# Antibody side chains at the surface of an ArpU family regulator

The target is an ArpU family transcriptional regulator from Lactobacillaceae.

Target sequence: MMRLDPPDNREVDYSKTRNNVTNWFDTEYSKYQRLANIPVISSVRLSLAPKGTASANSVEDMNVNRANAKQVLEFVEAVINSLGDYKPFLEARYIKKLQTWQIEERLGFGHSQTQTRIRKACALFAQTMDMTAGTQLTAYKD

Starting antibody Fv, numbered sequentially along each chain: VH: QVQLVQSGAEVKKPGSSVKVSCKASGGSFFLATDHWVRQAPGQGLEWIGRIATLYDNTNYNQKFKGRATITADKSTSTAYMELSSLRSEDTAVYYCAREEFETTGHIQYWGQGTLVTVSS VL: QIQLTQSPSSLSASVGDRVTITCSASSSVSYIYWYQQKPGKAPKAWIYYTSNLQSGVPSRFSGSGSGTDYTLTISSLQPEDFATYYCQQLYSYTYTFGGGTKVEIK

The two are predicted to dock like this:
């Protein structure tokens, strides 16, 4: 069972943390999505391909990388599922990639409350990722 | 089930270094946190540090900062702890242990321990 | 860094006794984790998130507490419960253990 408690009492910089989370979804998460979608390639089929230097070790590496990426995506889903009332805001912003006005309409909050809830969702996500995966997404005020 | 198997006992001289290994089987090595904990003869448990293996982030007990180095090799599912500038008071059983990502703070699986003896 | 103080450091008890072990933190923590260790063996995870029993732990064990004060209770001590019990906490990426409480046969 994943717990949503923050790891310490330092004051979070919500704006900077949201920027870090946005960047992580745009770079690292996108990388795992691409790796998870690499087609399964057997050693036999690759050895018949017209490509010059592909080897059985290269095929094995691609299959391992795909499996690892899928496990990371499942882990990220588990972290998102642990956010309670903030889960819909994180999903809407980063998984469904809705614009703010669409999030407001779907979830029934005004602009200010929607932005506040997105920032809180990002902070909870970042703190959980930092603790469990070793990221450095949470920013703190000086 | 996760199983952790550590390298064998070591006898070291003061001033030298020791590197203990911990090979994991079962579970997901790269999505876990691996801990090192020691226990001097007749004493309690003392946390040395940990590594969160997806991004290789480490955190150390301040007492060991500068002397302990925790690393992981994902390709062999093996974690390592190296302790330098050994003293006689570093004589202890050294445990590796695993915290699964689902239960934050829960050091659930433990290796058998490695006795490191530091004597002149 | 948060310090954990266990009380008592040791105790003697008879089979069937109710045993209570305390773990006091130098400042507030979110959870306490408990471990059982028998001589010559690695510690075993016993209680996590203050009150959740690890699989295989008998129901005579319970954990409770909040803030700085936590307890492990054995409602009716059995022969296999004679061991040393450690509490542990996590705060700001730092893990600390209590000094241990040795439970011995009276």
């Amino acid at each position: 069972m994943m717990r949503l408690d923050p790891p310490d009492n330092r004051e979070v910089d919500y704006s900077k943390t949201r920027n870090n989370v946005t960047n992580w979804f745009d770079t690292e998460y996108s990388k795992y999505q691409r790796l998870a979608n690499i087609p399964v390639i057997s050693s036999v089929r690759l050895s018949l391909a017209p490509k010059g230097t592909a080897s059985a070790n290269s095929v094995e590496d691609m299959n391992v990388n795909r499996a690892n990426a899928k496990q990371v995506l499942e882990f990220v889903e588990a972290v998102i599922n642990s956010l309670g009332d903030y889960k819909p805001f994180l999903e809407a912003r980063y998984i469904k990639k809705l614009q703010t006005w669409q999030i407001e309409e779907r979830l029934g909050f005004g602009h200010s409350q929607t932005q506040t809830r997105i920032r809180k969702a990002c902070a909870l996500f970042a703190q959980t990722m930092d603790m469990t995966a070793g990221t450095q997404l949470t920013a703190y005020k000086d | 089930q996760v199983q952790l198997v550590q390298s064998g006992a070591e006898v070291k001289k003061p001033g030298s270094s020791v590197k203990v290994s911990c090979k994991a089987s079962g579970g997901s090595f790269f999505l876990a946190t691996d801990h090192w904990v020691r226990q001097a003869p007749g004493q309690g448990l003392e946390w040395i540090g940990r590594i969160a293996t997806l991004y290789d982030n480490t955190n150390y007990n301040q007492k060991f900062k500068g002397r302990a180095t925790i690393t992981a090799d994902k390709s062999t599912s093996t974690a390592y702890m190296e302790l330098s500038s050994l003293r006689s008071e570093d004589t202890a059983v050294y445990y590796c242990a695993r915290e699964e990502f689902e239960t934050t703070g829960h050091i659930q699986y433990w290796g058998q321990g490695t006795l490191v003896t530091v004597s002149s | 860094q948060i310090q954990l103080t266990q009380s008592p450091s040791s105790l003697s008890a008879s089979v069937g006794d109710r045993v209570t072990i305390t773990c006091s933190a130098s400042s507030s923590v979110s959870y306490i984790y408990w471990y059982q260790q028998k001589p010559g063996k690695a510690p075993k995870a016993w209680i996590y998130y203050t009150s959740n029993l690890q699989s295989g732990v008998p129901s005579r064990f319970s954990g409770s507490g909040s803030g700085t004060d936590y307890t492990l209770t054995i409602s009716s001590l059995q022969p296999e419960d004679f061991a040393t019990y450690y509490c542990q906490q996590l705060y700001s990426y730092t893990y600390t253990f209590g000094g241990g409480t040795k439970v011995e046969i009276k």

Every structure and outcome here is a computed prediction, not a laboratory measurement.

Step 1. Swap in arginine in place of heavy-chain Leu54 and threonine in place of light-chain Tyr31, and the antibody ends up a far weaker predicted binder. Leu54, in CDR-H2, lies against target Val72 and Ala133, while Tyr31 only grazes target Arg3. The variant has no reliable placement on the target. A charge forced against a nonpolar patch is the likelier cause, though neither change is tested alone.

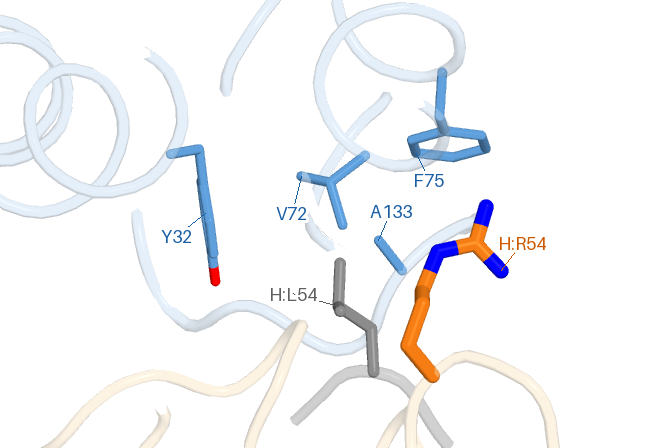
Arginine (new, orange) in place of heavy-chain Leu54 (old, gray), with target Tyr32, Val72, Phe75 and Ala133 in blue. Dashes in these pictures mark polar contacts in a single prediction; the discussion ignores those that don't recur across predictions.

Step 2. If we introduce valine in place of heavy-chain Phe101 and leucine in place of heavy-chain Thr103, we see much looser predicted binding. Of these CDR-H3 residues, only Phe101 has a steady partner, target Phe75. No dependable complex emerges, perhaps because valine is too short to replace the contact between two rings.

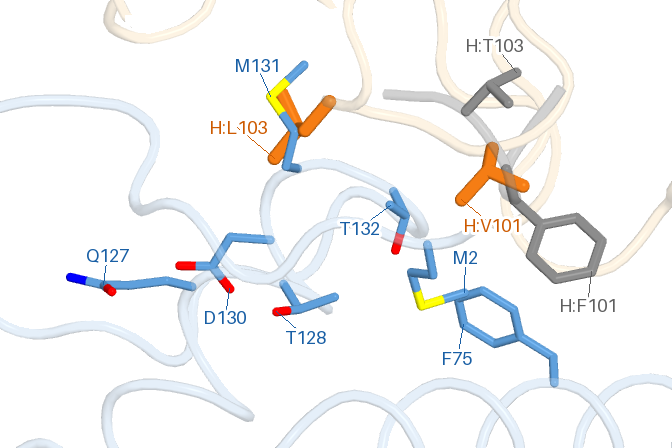
Heavy-chain Val101 and Leu103, overlaid on the earlier pose, with target Phe75, Thr128 and Met131.

Step 3. Predicted binding with leucine in place of heavy-chain Tyr55 worsens sharply. This CDR-H2 tyrosine hydrogen-bonds to target Trp24, Glu28 and Tyr32 and lies along target Ala133 to Thr135. Leucine offers neither hydroxyl nor ring, which plausibly explains why the variant finds no convincing position.

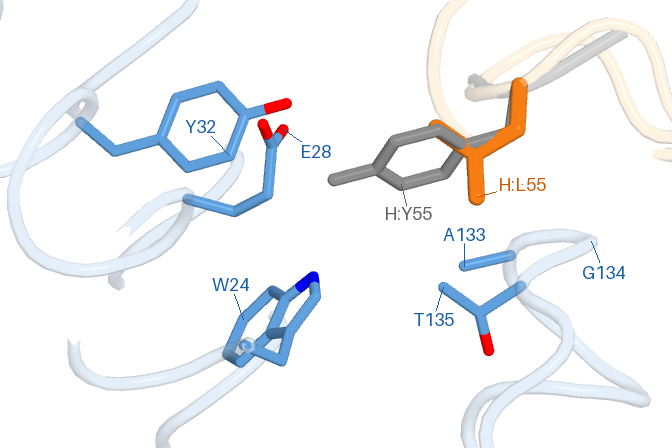
Leucine in place of heavy-chain Tyr55, overlaid on the earlier pose, with target Trp24, Glu28 and Tyr32.

Step 4. Modelling tryptophan in place of heavy-chain Tyr55, with valine in place of light-chain Tyr93, puts the variant far below the best design so far. Its orientation on the target is uncertain. Tryptophan is aromatic, but bulkier than tyrosine and without its hydroxyl. Valine removes a CDR-L3 ring that rests on target Asp130 and Met131. Either change could be responsible.

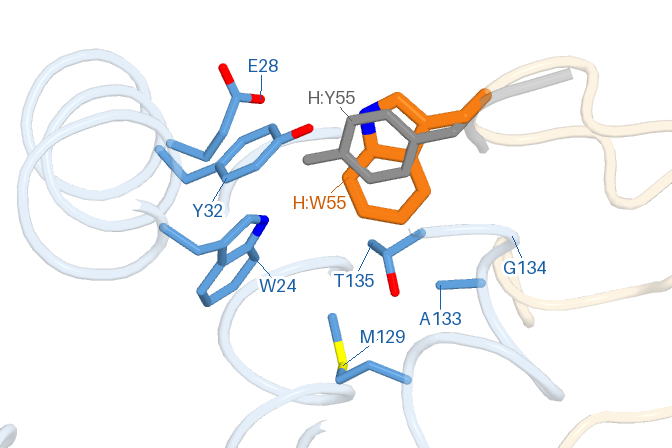
Tryptophan in place of heavy-chain Tyr55, overlaid on the earlier pose, with target Trp24, Glu28 and Tyr32.

Step 5. Swap in aspartate in place of light-chain Tyr93, and the expected result is a much weaker binder. The ring against target Asp130 and Met131 is gone, and no trustworthy arrangement remains. Aspartate probably covers the methionine poorly and may repel target Asp130. The starting design is still the best so far.

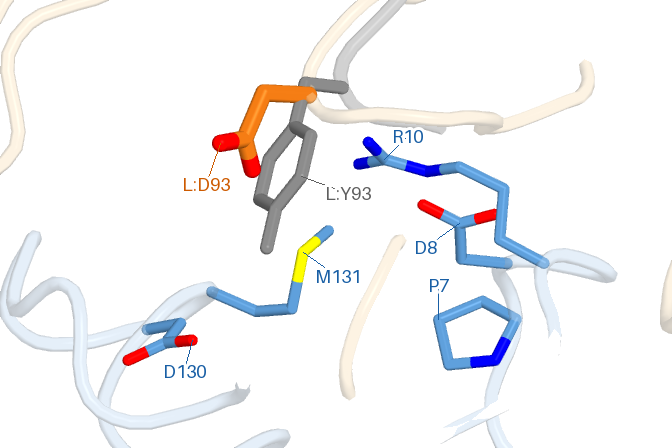
Aspartate in place of light-chain Tyr93, with target Asp130 and Met131.

Step 6. If we introduce valine in place of heavy-chain Leu31 and arginine in place of heavy-chain Asn57, we see tighter predicted binding. In CDR-H1, valine keeps target Phe75 and trades target Gln71 for the nonpolar Val72. Arginine still lies on target Gly134, but the hydrogen bond moves from that residue's backbone to that of target Thr135. Elsewhere, heavy-chain Phe101 gains target Ala78, and heavy-chain Phe30 leaves target Gln71. Better nonpolar matching or arginine's reach could explain the gain. Both changes carry forward.

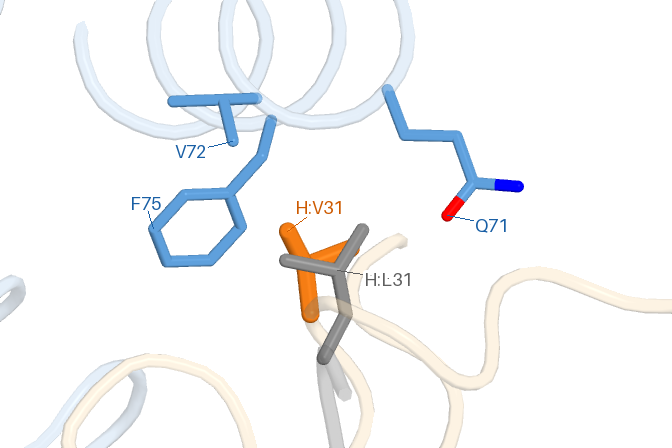
Valine in place of heavy-chain Leu31, with target Gln71, Val72 and Phe75.

Step 7. Computed binding with glutamate in place of heavy-chain Arg57 and histidine in place of light-chain Leu90 worsens greatly. The complex is no longer well defined. Glutamate's side chain cannot donate arginine's hydrogen bond to the target Thr135 backbone, and histidine brings polarity where leucine meets target Leu4 and Met131. Both may contribute.

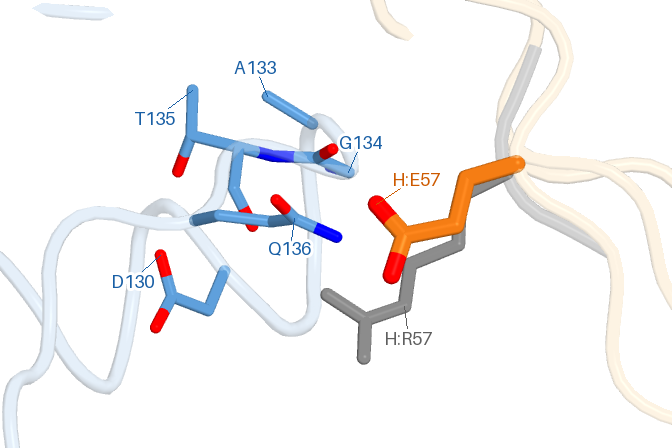
Glutamate in place of heavy-chain Arg57, overlaid on the earlier pose, with target Gly134, Thr135 and Gln136.

Step 8. Modelling valine in place of heavy-chain Ala52, with histidine in place of light-chain Leu90, puts the variant far below the best design so far. Valine retains alanine's contact with target Ala133, but heavy-chain Tyr55 loses both its packing and its backbone hydrogen bond there, which suggests crowding. Histidine merely brushes target Asp5 and Met131, giving up leucine's closer fit. The two effects cannot be separated.

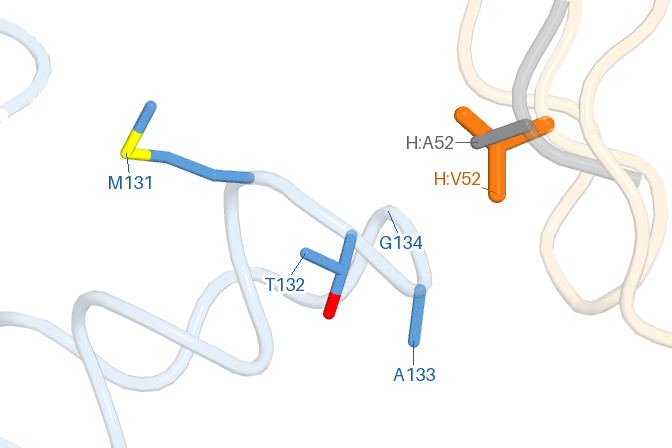
Valine in place of heavy-chain Ala52, with target Thr132, Ala133 and Gly134.

Step 9. Swap in valine in place of heavy-chain Thr33, and the antibody ends up a stronger predicted binder. This CDR-H1 threonine scarcely reaches target Thr132, whereas valine settles against it. Heavy-chain Phe101 also gains target Val79, Thr128 and Thr132. Exchanging a hydroxyl for a methyl preserves shape, so the benefit seems to come from a more continuous nonpolar surface. The change is kept.

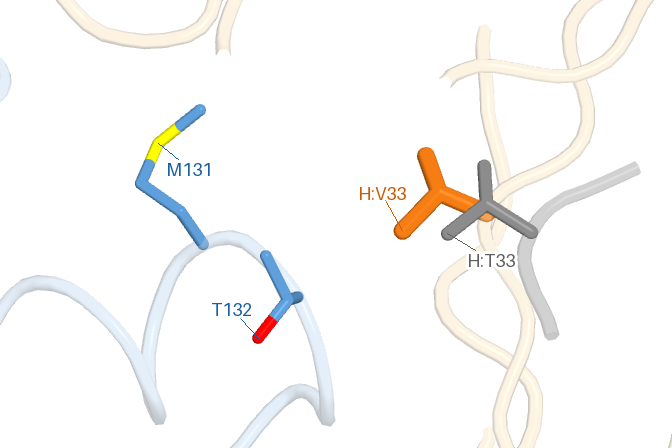
Valine in place of heavy-chain Thr33, with target Met131 and Thr132.

Step 10. If we introduce valine in place of heavy-chain Thr104, predicted binding stays about steady. This CDR-H3 position keeps target Met131 and exchanges target Leu4 for Met2, apparently an even trade of nonpolar partners. The substitution that helps at heavy-chain position 33 thus depends on its surroundings, and threonine stays.

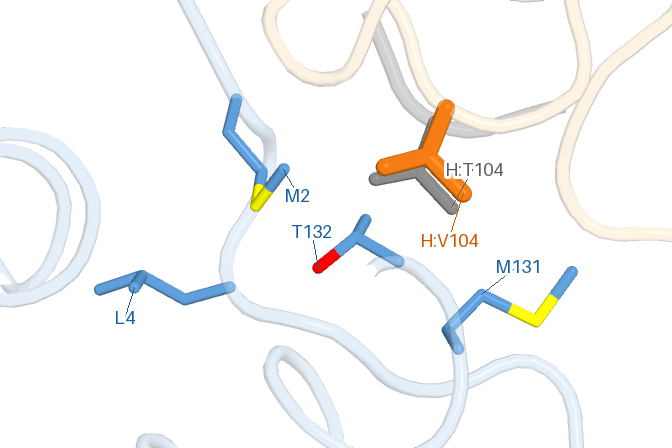
Valine in place of heavy-chain Thr104, with target Met2, Leu4 and Met131.

Step 11. Expected binding with leucine in place of heavy-chain Ser28 and asparagine in place of light-chain Tyr93 worsens. Leucine cannot make serine's hydrogen bond to target Gln71 and hardly meets that residue. Asparagine only skims target Met131, which the tyrosine ring covers. Either loss could account for the decline.

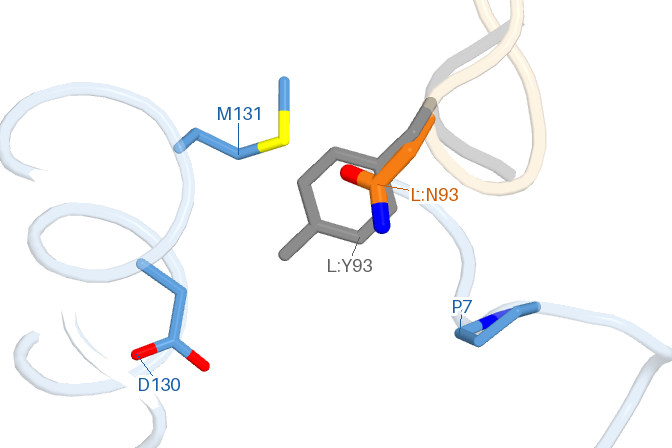
Asparagine in place of light-chain Tyr93, with target Pro7, Asp130 and Met131.

Step 12. Modelling serine in place of heavy-chain Ala32, with proline in place of heavy-chain Thr104, puts the variant roughly level with the best design so far. Serine, like alanine, has only marginal contact with target Thr132. Proline keeps target Leu4 but drops Met131, and heavy-chain Phe101 loses target Thr128. These particular contacts appear dispensable. Neither change is kept.

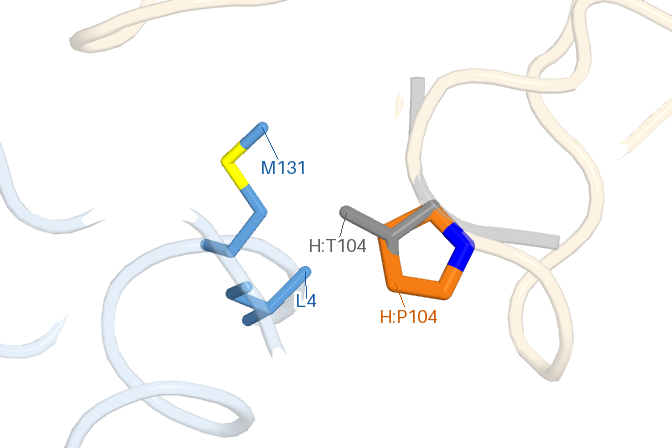
Proline in place of heavy-chain Thr104, with target Leu4 and Met131.

Step 13. Swap in isoleucine in place of both heavy-chain Tyr55 and light-chain Tyr49, and the prediction is a far weaker binder. Light-chain position 49 still meets target Met2. Heavy-chain Ile55 keeps the backbone hydrogen bond with target Ala133 but loses the bonds to target Trp24 and Glu28. The antibody shifts, parting heavy-chain Phe30 from target Val72 and heavy-chain Phe101 from target Thr128. As in step 3, nonpolar bulk seems a poor substitute for Tyr55.

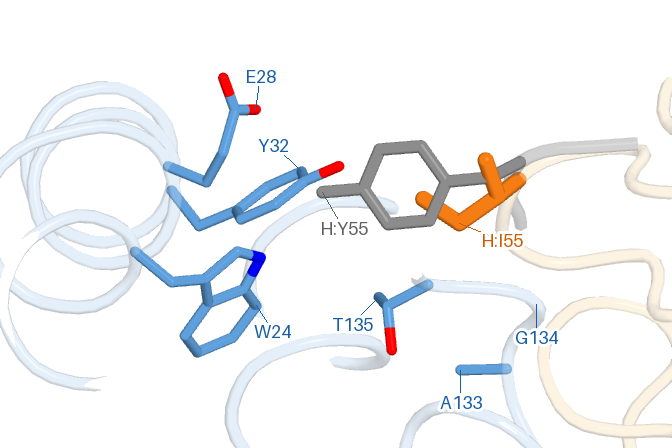
Isoleucine in place of heavy-chain Tyr55, with target Trp24, Glu28 and Ala133.

Step 14. If we introduce isoleucine in place of heavy-chain Arg50 and tyrosine in place of heavy-chain Arg57, we see much looser computed binding. These arginines hydrogen-bond to the target backbone at Met131 and Thr135, respectively. Without them the antibody cannot be placed reliably, possibly because isoleucine has no side-chain donor and tyrosine presents its own from a rigid ring.

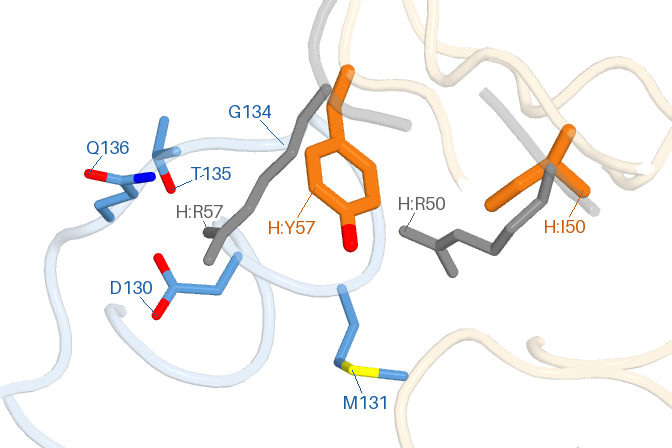
Heavy-chain Ile50 and Tyr57, with target Met131, Gly134, Thr135 and Gln136.

Step 15. Predicted binding with tyrosine in place of light-chain Leu90 and lysine in place of light-chain Ser92 worsens. Tyrosine preserves the contact with target Met131, but lysine finds no lasting partner where serine sits against target Pro7. This part of CDR-L3 may accommodate larger side chains poorly, though the contacts do not settle which change matters.

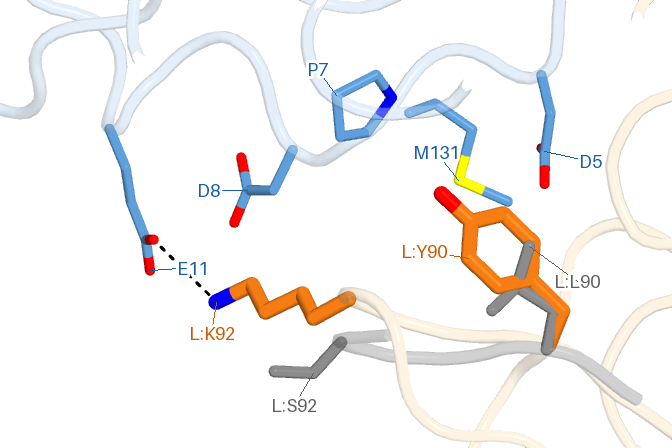
Light-chain Tyr90 and Lys92, with target Pro7, Asp8 and Met131.

Step 16. Modelling isoleucine in place of heavy-chain Thr104, with leucine in place of heavy-chain His106, puts the variant above the best design so far. Position 104 moves from target Leu4 and Met131 to target Met2 and Thr132. Isoleucine may fill space that valine and proline cannot. Position 106 has no steady target contact before or after, so contacts do not explain any part it plays. Both changes are kept.

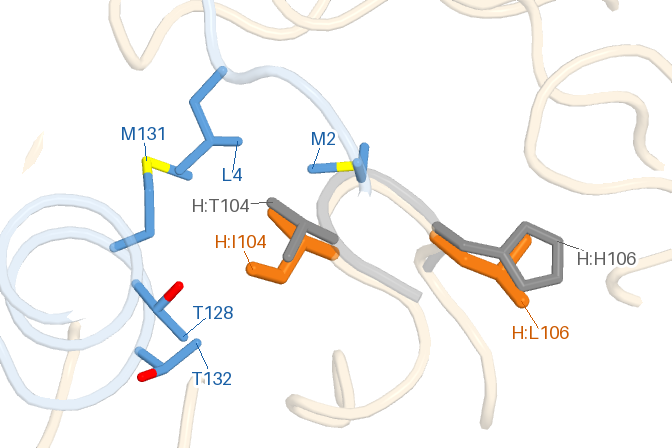
Heavy-chain Ile104 and Leu106, with target Met2, Leu4, Met131 and Thr132.

The best design overall carries heavy-chain Val31, Val33, Arg57, Ile104 and Leu106, from steps 6, 9 and 16, with the light chain unchanged. Its interface is confidently modelled, and its predicted binding is far better than that of the start.

Final sequence: VH: QVQLVQSGAEVKKPGSSVKVSCKASGGSFFVAVDHWVRQAPGQGLEWIGRIATLYDRTNYNQKFKGRATITADKSTSTAYMELSSLRSEDTAVYYCAREEFETIGLIQYWGQGTLVTVSS VL: QIQLTQSPSSLSASVGDRVTITCSASSSVSYIYWYQQKPGKAPKAWIYYTSNLQSGVPSRFSGSGSGTDYTLTISSLQPEDFATYYCQQLYSYTYTFGGGTKVEIK

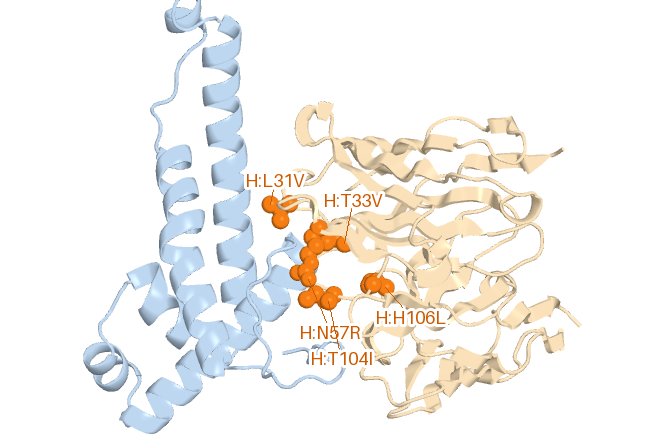
The final complex, with the target pale blue, the antibody pale orange and side chains that differ from the start as orange spheres.

The predictions favor a binder that holds the target stretch from Met131 to Gln136. Heavy-chain Arg50 and Arg57 donate hydrogen bonds to its backbone, and heavy-chain Tyr55 lies along it while bonding to target Trp24 and Glu28. Light-chain Leu90 and the ring of light-chain Tyr93 cover target Met131. The two tyrosines have the clearest support, since each is replaced alone at a large predicted cost.

Along the target helix bearing Val72, Phe75 and Val79, the favored partners are nonpolar: heavy-chain Phe30, Val31, Leu54 and Phe101, with heavy-chain Ser28 adding a hydrogen bond to target Gln71. Branched nonpolar side chains at heavy-chain positions 33 and 104 suit target Thr132, although position 104 tolerates several shapes.

The predictions disfavor aliphatic replacements for heavy-chain Tyr55 and small polar or acidic ones for light-chain Tyr93. On the weaker evidence of paired changes, they also argue against charge at heavy-chain position 54, acid at 57, extra bulk at 52, loss of the ring at 101, and histidine at light-chain position 90.